# Side-chain swaps in a minibinder against an Imm33 domain protein

The target was an Imm33 domain-containing immunity protein from Burkholderiales, and the sequence used may cover just one domain of it.

Target sequence: MTSLTCVATEVITTRQKPVGYAYRTAPATPTDSGWRFLSGSESEKYMNQPTHYITCVLADFALEHPDVVPLLDHPAGSAFERADASEAFEAVPLE

Starting minibinder, 70 residues: NNSVGYEVFDRMSREEQLEVLRNSEELIRILEGLLAEFTAQGNEELAEKASRVLQALIIRYEEKRERHAQ

Folding the sequences together gives this model.
Amino acid sequence: MTSLTCVATEVITTRQKPVGYAYRTAPATPTDSGWRFLSGSESEKYMNQPTHYITCVLADFALEHPDVVPLLDHPAGSAFERADASEAFEAVPLE
Amino acid sequence: NNSVGYEVFDRMSREEQLEVLRNSEELIRILEGLLAEFTAQGNEELAEKASRVLQALIIRYEEKRERHAQ
């Protein structure tokens, strides 16, 4: 079985913050889904440190963060944002 | 009812909608495989999580498929 990967920031994977911003790029490798997940509260300094980006198995990530499941079939170039975990994601332009 | 609606999907071209449907089918197959694996292992917690994710994927896929057919 082929497992697709995604990238999330360490605050999501380790400190279990909810996803607040999600976007899909073109795959960097054949197993890369292109999905990237941020909490939305990361400082610019935090985001400038490469060790803060964690590669995950997409399906495992979806089990731990089911809020993102409705997003996952959207194509590359898609982006979604919410202000709070109690709110639905809304489509936004990819920046 | 805190999930993305179908407005983005509805505005896509028919070719883009087909890509989304194929992406959904792939995700469903992956989750079906995980559910079967966790069930065989007796991992009740992960099987329950996989089942909930799979149900959500199928519900949304069937709705998109109906909209695409119109």

The site combined a hydrophobic stretch of the target (L63, V69, P70, L71, L72, P75 and F89) with the acidic E64 and D73. The starting binder covered it mainly with its second and third helices and its N-terminal loop. All structures and rankings here were computed from modelled interfaces, so each is a prediction rather than a measurement.

## 1. K64Y

Swapping K64 for tyrosine gave a mutant that ranked higher than the start. The lysine, in the binder's third helix, had formed a salt bridge with target D73. Tyrosine hydrogen-bonded to the same aspartate and also lay against it, so polar contact plus packing may have been worth more than the charge pair. Elsewhere, binder E19 gained contact with target P75, while binder S24 lost its hydrogen bond and packing with D73. K64Y was carried forward.

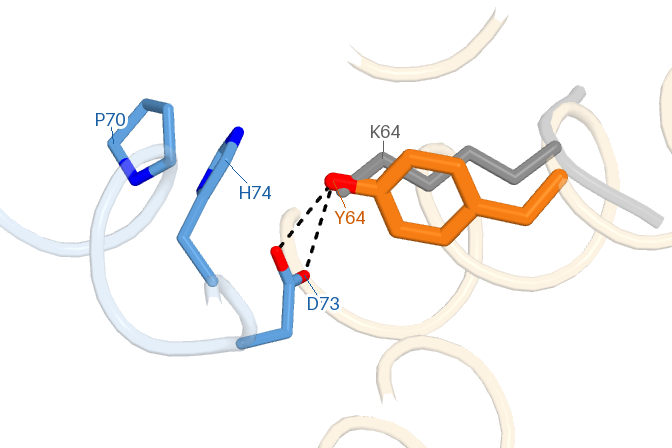
K64Y, with the old side chain in gray, the new one in orange and target P70, D73 and H74 in blue. Each close-up shows one of several predicted models, with close polar atoms joined by dashes; a bond that most other predictions lack is treated as absent in the text.

## 2. N2F

N2F ranked far lower than the best design so far. In the binder's N-terminal loop, asparagine had only grazed target A85 through F89. Phenylalanine instead settled against target L4, P27, D32 and S33, with the binder in a different pose. The exposed ring may have favored a competing, poorer arrangement, and the swap was dropped.

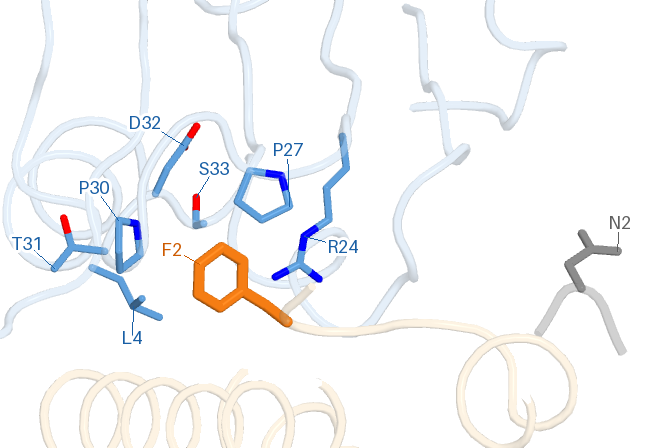
N2F with target L4, P27, D32 and S33.

## 3. S24A

With S24A, the design ranked far lower. This second-helix serine was by now only brushing target D73, yet the alanine mutant could not be placed reliably on the target. So faint a contact does not explain so large a fall. Serine stayed.

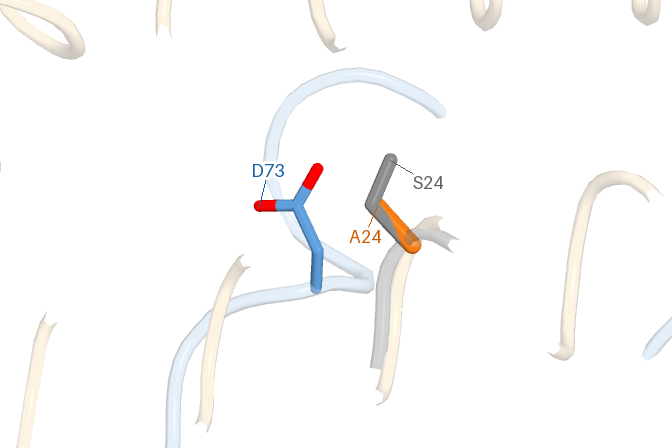
S24A beside target D73.

## 4. M12A, L34Y, L46K and K49H

The mutant combining M12A, L34Y, L46K and K49H ranked far lower and was discarded. Binder M12 had rested on target P75, L34 had met target A59, and K49 had paired with target E64, while L46 scarcely reached target L63. No dependable pose emerged afterward. Lost packing, a lost salt bridge or crowding by tyrosine could each have contributed, but none was tested alone.

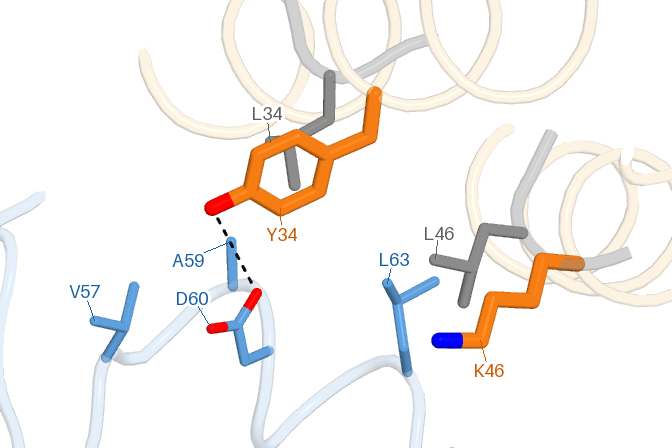
L34Y and L46K with target V57, A59, D60 and L63.

## 5. V4N, N23S, F38Y and R60I

Together, V4N, N23S, F38Y and R60I ranked far lower. Binder V4 had nestled against target L71, F80 and F89, and N23 had hydrogen-bonded to the backbone of target D73. Binder F38 and R60 had leaned on target L63 and P70, respectively.

The mutant's placement was uncertain, and it was not kept. Polar asparagine probably suited the hydrophobic patch poorly, and serine may have been too short for the backbone bond, though these effects cannot be separated.

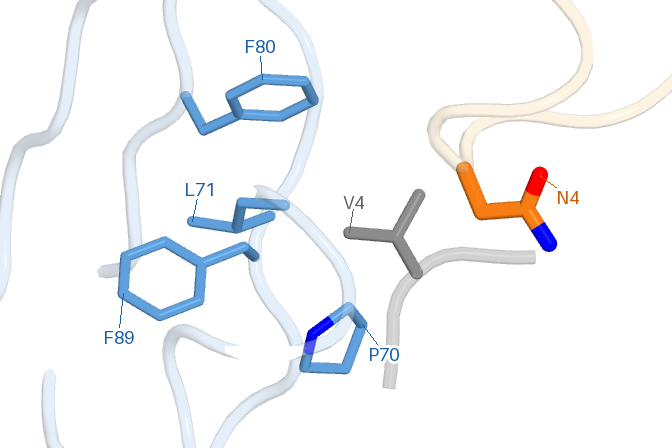
V4N with target P70, L71, F80 and F89.

## 6. N2P, V4I, V8F and L27Q

The set N2P, V4I, V8F and L27Q ranked far lower, with no trustworthy pose. Binder N2 and V8 had been marginal contacts, whereas V4 occupied its hydrophobic patch and L27 lay against target L72 and D73. Glutamine put a polar amide where leucine had packed, which is one plausible cause. Extra bulk or stiffness near the binder's N-terminus is another. All four swaps were dropped.

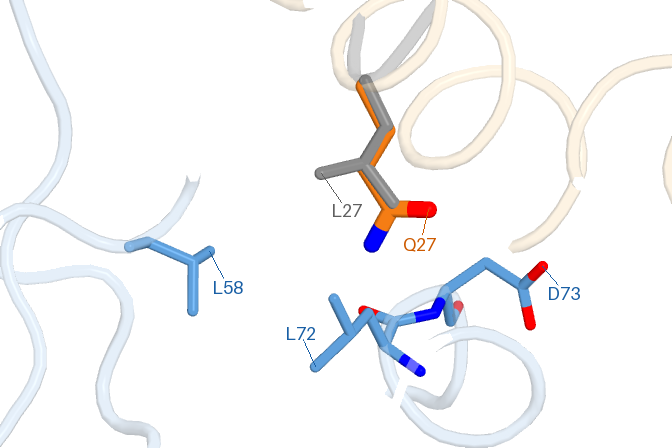
L27Q with target L58, L72 and D73.

## 7. E26Q

E26Q ranked higher and joined K64Y in the best design so far. Glutamate and glutamine both just skimmed target L4 from the binder's second helix, so the contacts do not account for the gain. Removing a negative charge may have helped against a generally acidic target.

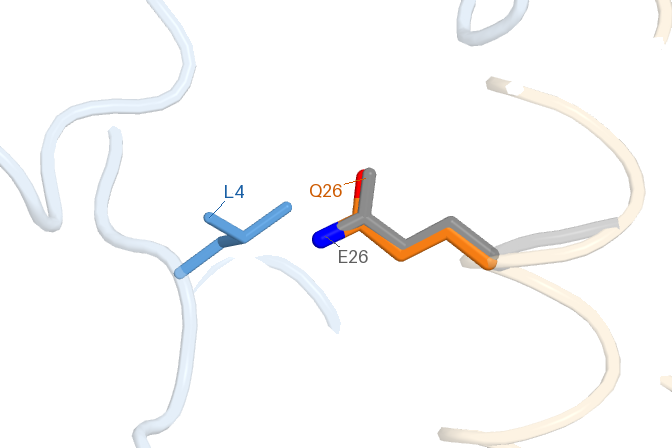
E26Q beside target L4.

## 8. R60L

Replacing R60 with leucine left the design ranked lower. From the binder's third helix, arginine had packed against target P70, hydrogen-bonded to its backbone and formed a salt bridge with target D73. Leucine, whose side chain can make neither polar interaction, only grazed D73, and the pose changed. Arginine apparently helped position this version of the binder, and it was retained.

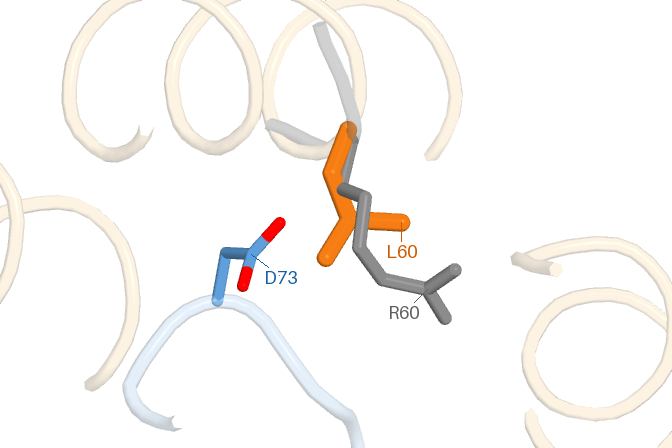
R60L with target D73.

## 9. M12E, Q26M, L27I and K49N

Combining M12E, Q26M, L27I and K49N produced a mutant that ranked far lower and had no reliable placement. Binder M12 had covered target P75, L27 had met target L72 and D73, and K49 had lain along target L63 while pairing with E64. Binder Q26 had hardly reached target L4.

As in mutant 4, both M12 and K49 were replaced, which makes them suspects without isolating either. Isoleucine's different branching could also have disturbed the packing at position 27. Nothing was carried forward.

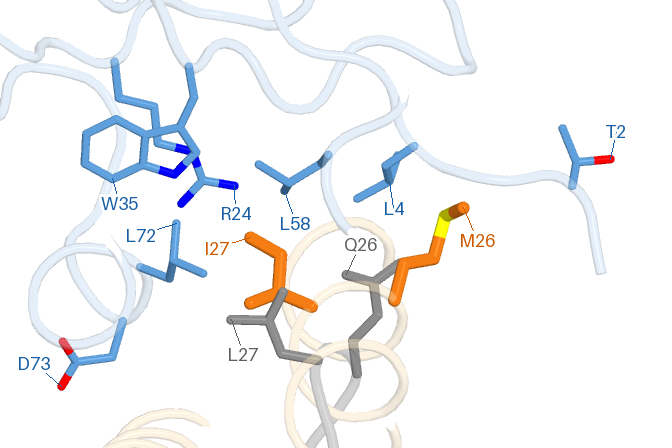
L27I and Q26M with target L4, L58, L72 and D73.

## 10. L18E, V20T, L31F and F38Y

The mutant carrying L18E, V20T, L31F and F38Y ranked higher, and all four second-helix swaps were kept. Binder L31 had only brushed target A59 and L63, whereas the larger phenylalanine packed against both. T20 preserved valine's contact with target D73, and position 18 had no lasting target contact before or after.

Some packing was given up: Y38 merely skimmed target D60 and L63, and binder V53 lost its contact with L63. Better filling of the hydrophobic surface by F31 is a reasonable explanation for the net gain, but that swap was never tested alone.

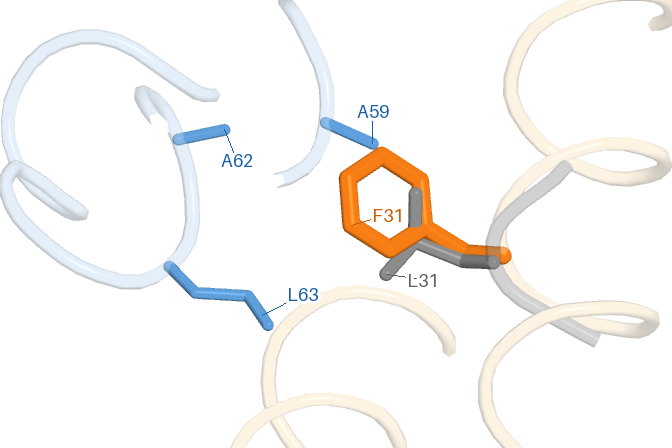
L31F with target A59, A62 and L63.

## 11. S51A

S51A ranked about level with the best design so far. Neither residue made a persistent target contact from this third-helix position, which probably explains why the hydroxyl was dispensable. The swap was not adopted.

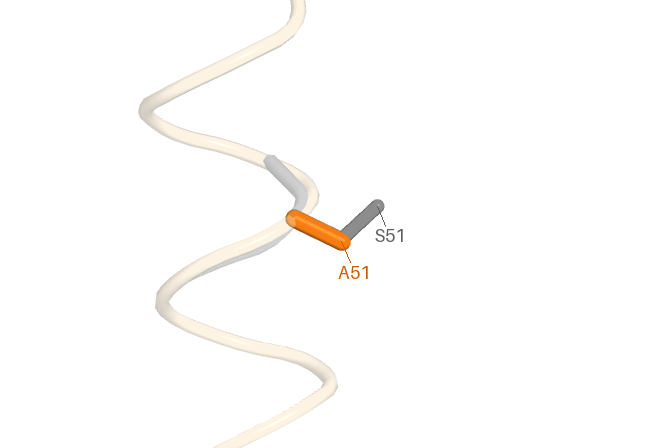
S51A, with no target residue near enough to be drawn.

## 12. R29I

The ranking hardly moved with R29I. Arginine, in the binder's second helix, had made glancing contact with target M1, and isoleucine made no steady contact at all. There seemed to be little to lose at this edge of the interface, and R29 stayed.

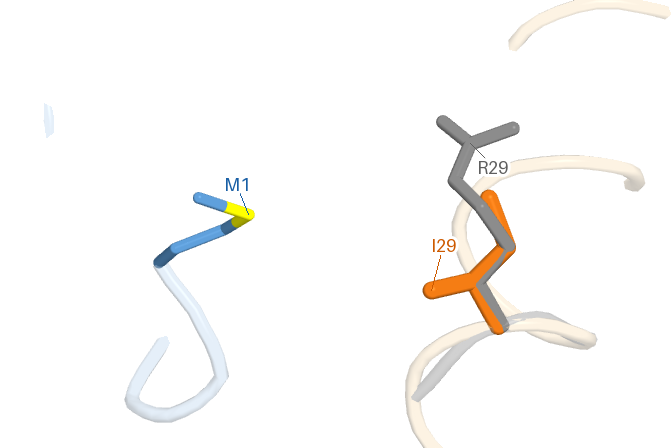
R29I with target M1.

## 13. Y38F

Y38F, a return to the starting residue, ranked about the same. Phenylalanine restored packing against target L63, where tyrosine had only skimmed D60 and L63. This suggests that the hydroxyl was not needed for the gain in mutant 10, and shows that a recovered contact need not improve a design. Y38 remained.

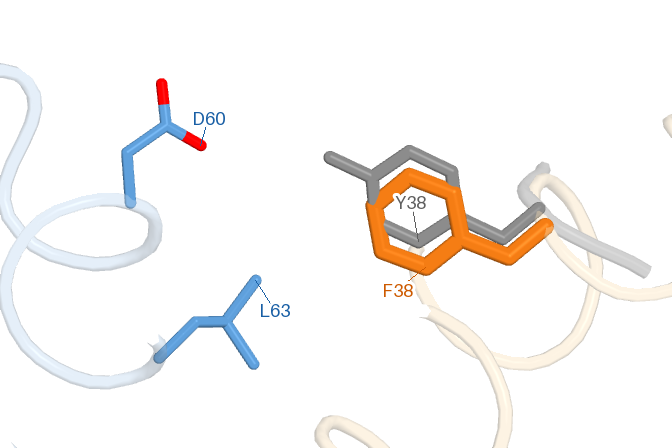
Y38F with target D60 and L63.

## 14. Y38L

Y38L left the ranking essentially unchanged and was not kept. Leucine touched target L63 only lightly, while binder V8 gained packing against target H74. With tyrosine, phenylalanine and leucine faring alike, position 38 appeared not to need a ring, perhaps because binder F31 already covered L63.

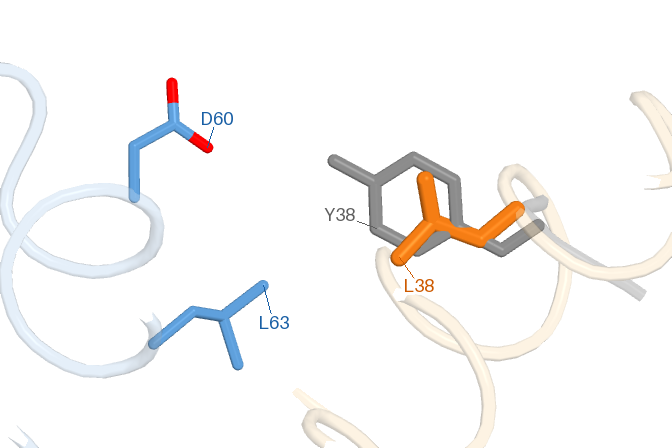
Y38L with target D60 and L63.

## 15. R60L

Made again on the updated design, R60L ranked about even with it. Leucine kept the packing against target P70 but gave up the salt bridge to target D73. Binder S24 gained a hydrogen bond to D73 as Y64 lost its own, M12 reached target H74, and V4 lost target F80.

Unlike in mutant 8, the pose held. The swaps from mutant 10 may have made the binder less dependent on arginine, so the cost of a swap can vary with its background. R60 was retained.

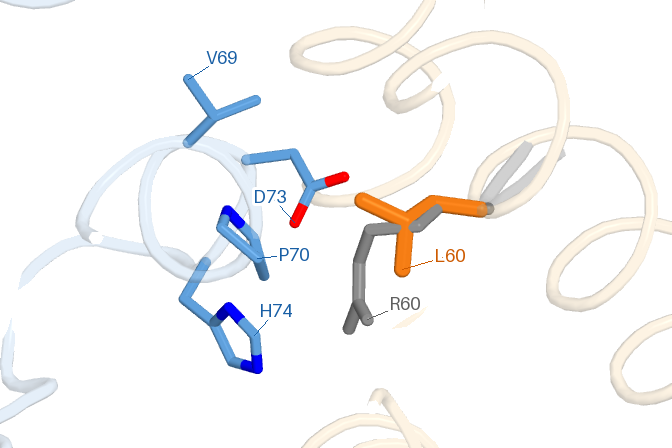
R60L with target V69, P70, D73 and H74.

## 16. N1S

N1S made no appreciable difference to the ranking. The binder's first residue went from grazing target D67 to hydrogen-bonding with the backbone of target A85. A bond at a probably mobile chain end may add little, and the swap was left out.

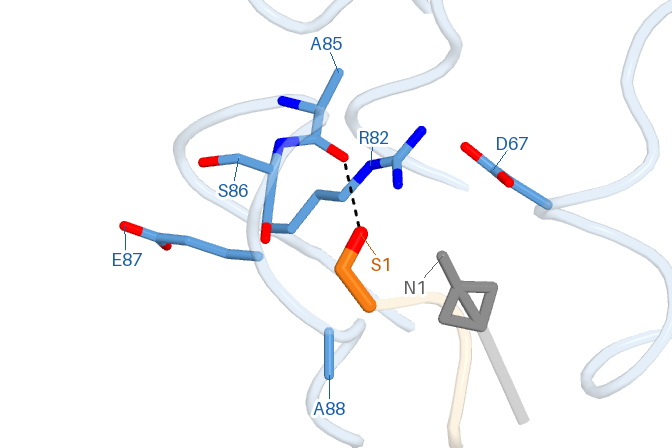
N1S with target D67, A85 and nearby residues.

## The best design and what the target wants

Mutant 10 was the best overall, carrying L18E, V20T, E26Q, L31F, F38Y and K64Y. It ranked far higher than the start, and its interface was predicted with confidence.

Final sequence: NNSVGYEVFDRMSREEQEETLRNSEQLIRIFEGLLAEYTAQGNEELAEKASRVLQALIIRYEEYRERHAQ

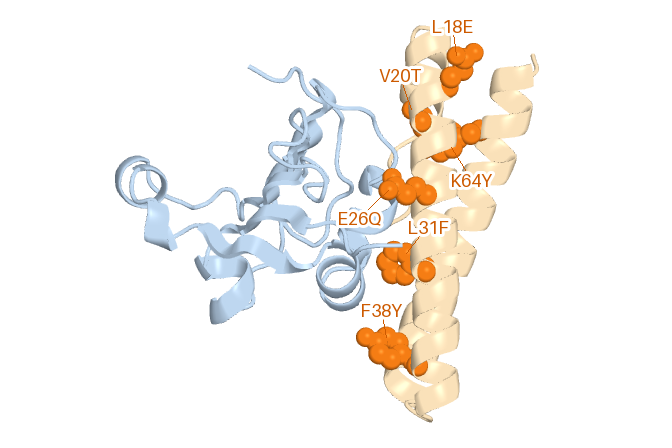
The whole final complex, with the target in pale blue, the binder in pale orange and side chains that differ from the start as orange spheres.

The predictions favored broad hydrophobic coverage. Binder V4 sat on target L71, F80 and F89, with M12 on P75, L27 on L72 and I30 on L4. Binder F31 and L34 covered target L63, with F31 also reaching A59, while V53 and L57 met target V69.

Around target D73, they favored side chains that offered polar bonds as well as packing: binder N23 for its backbone, Y64 for a hydrogen bond, and R60 for a salt bridge, though leucine could stand in at 60 in the later background. The individually supported gains were tyrosine over lysine at 64 and glutamine over glutamate at 26. Binder positions 1, 29, 38 and 51 tolerated the single swaps tried.

The predictions argued against phenylalanine at binder position 2, alanine at 24, and combined swaps that disturbed V4, M12, N23, L27 or K49, including those that put polar side chains onto the target's hydrophobic patches.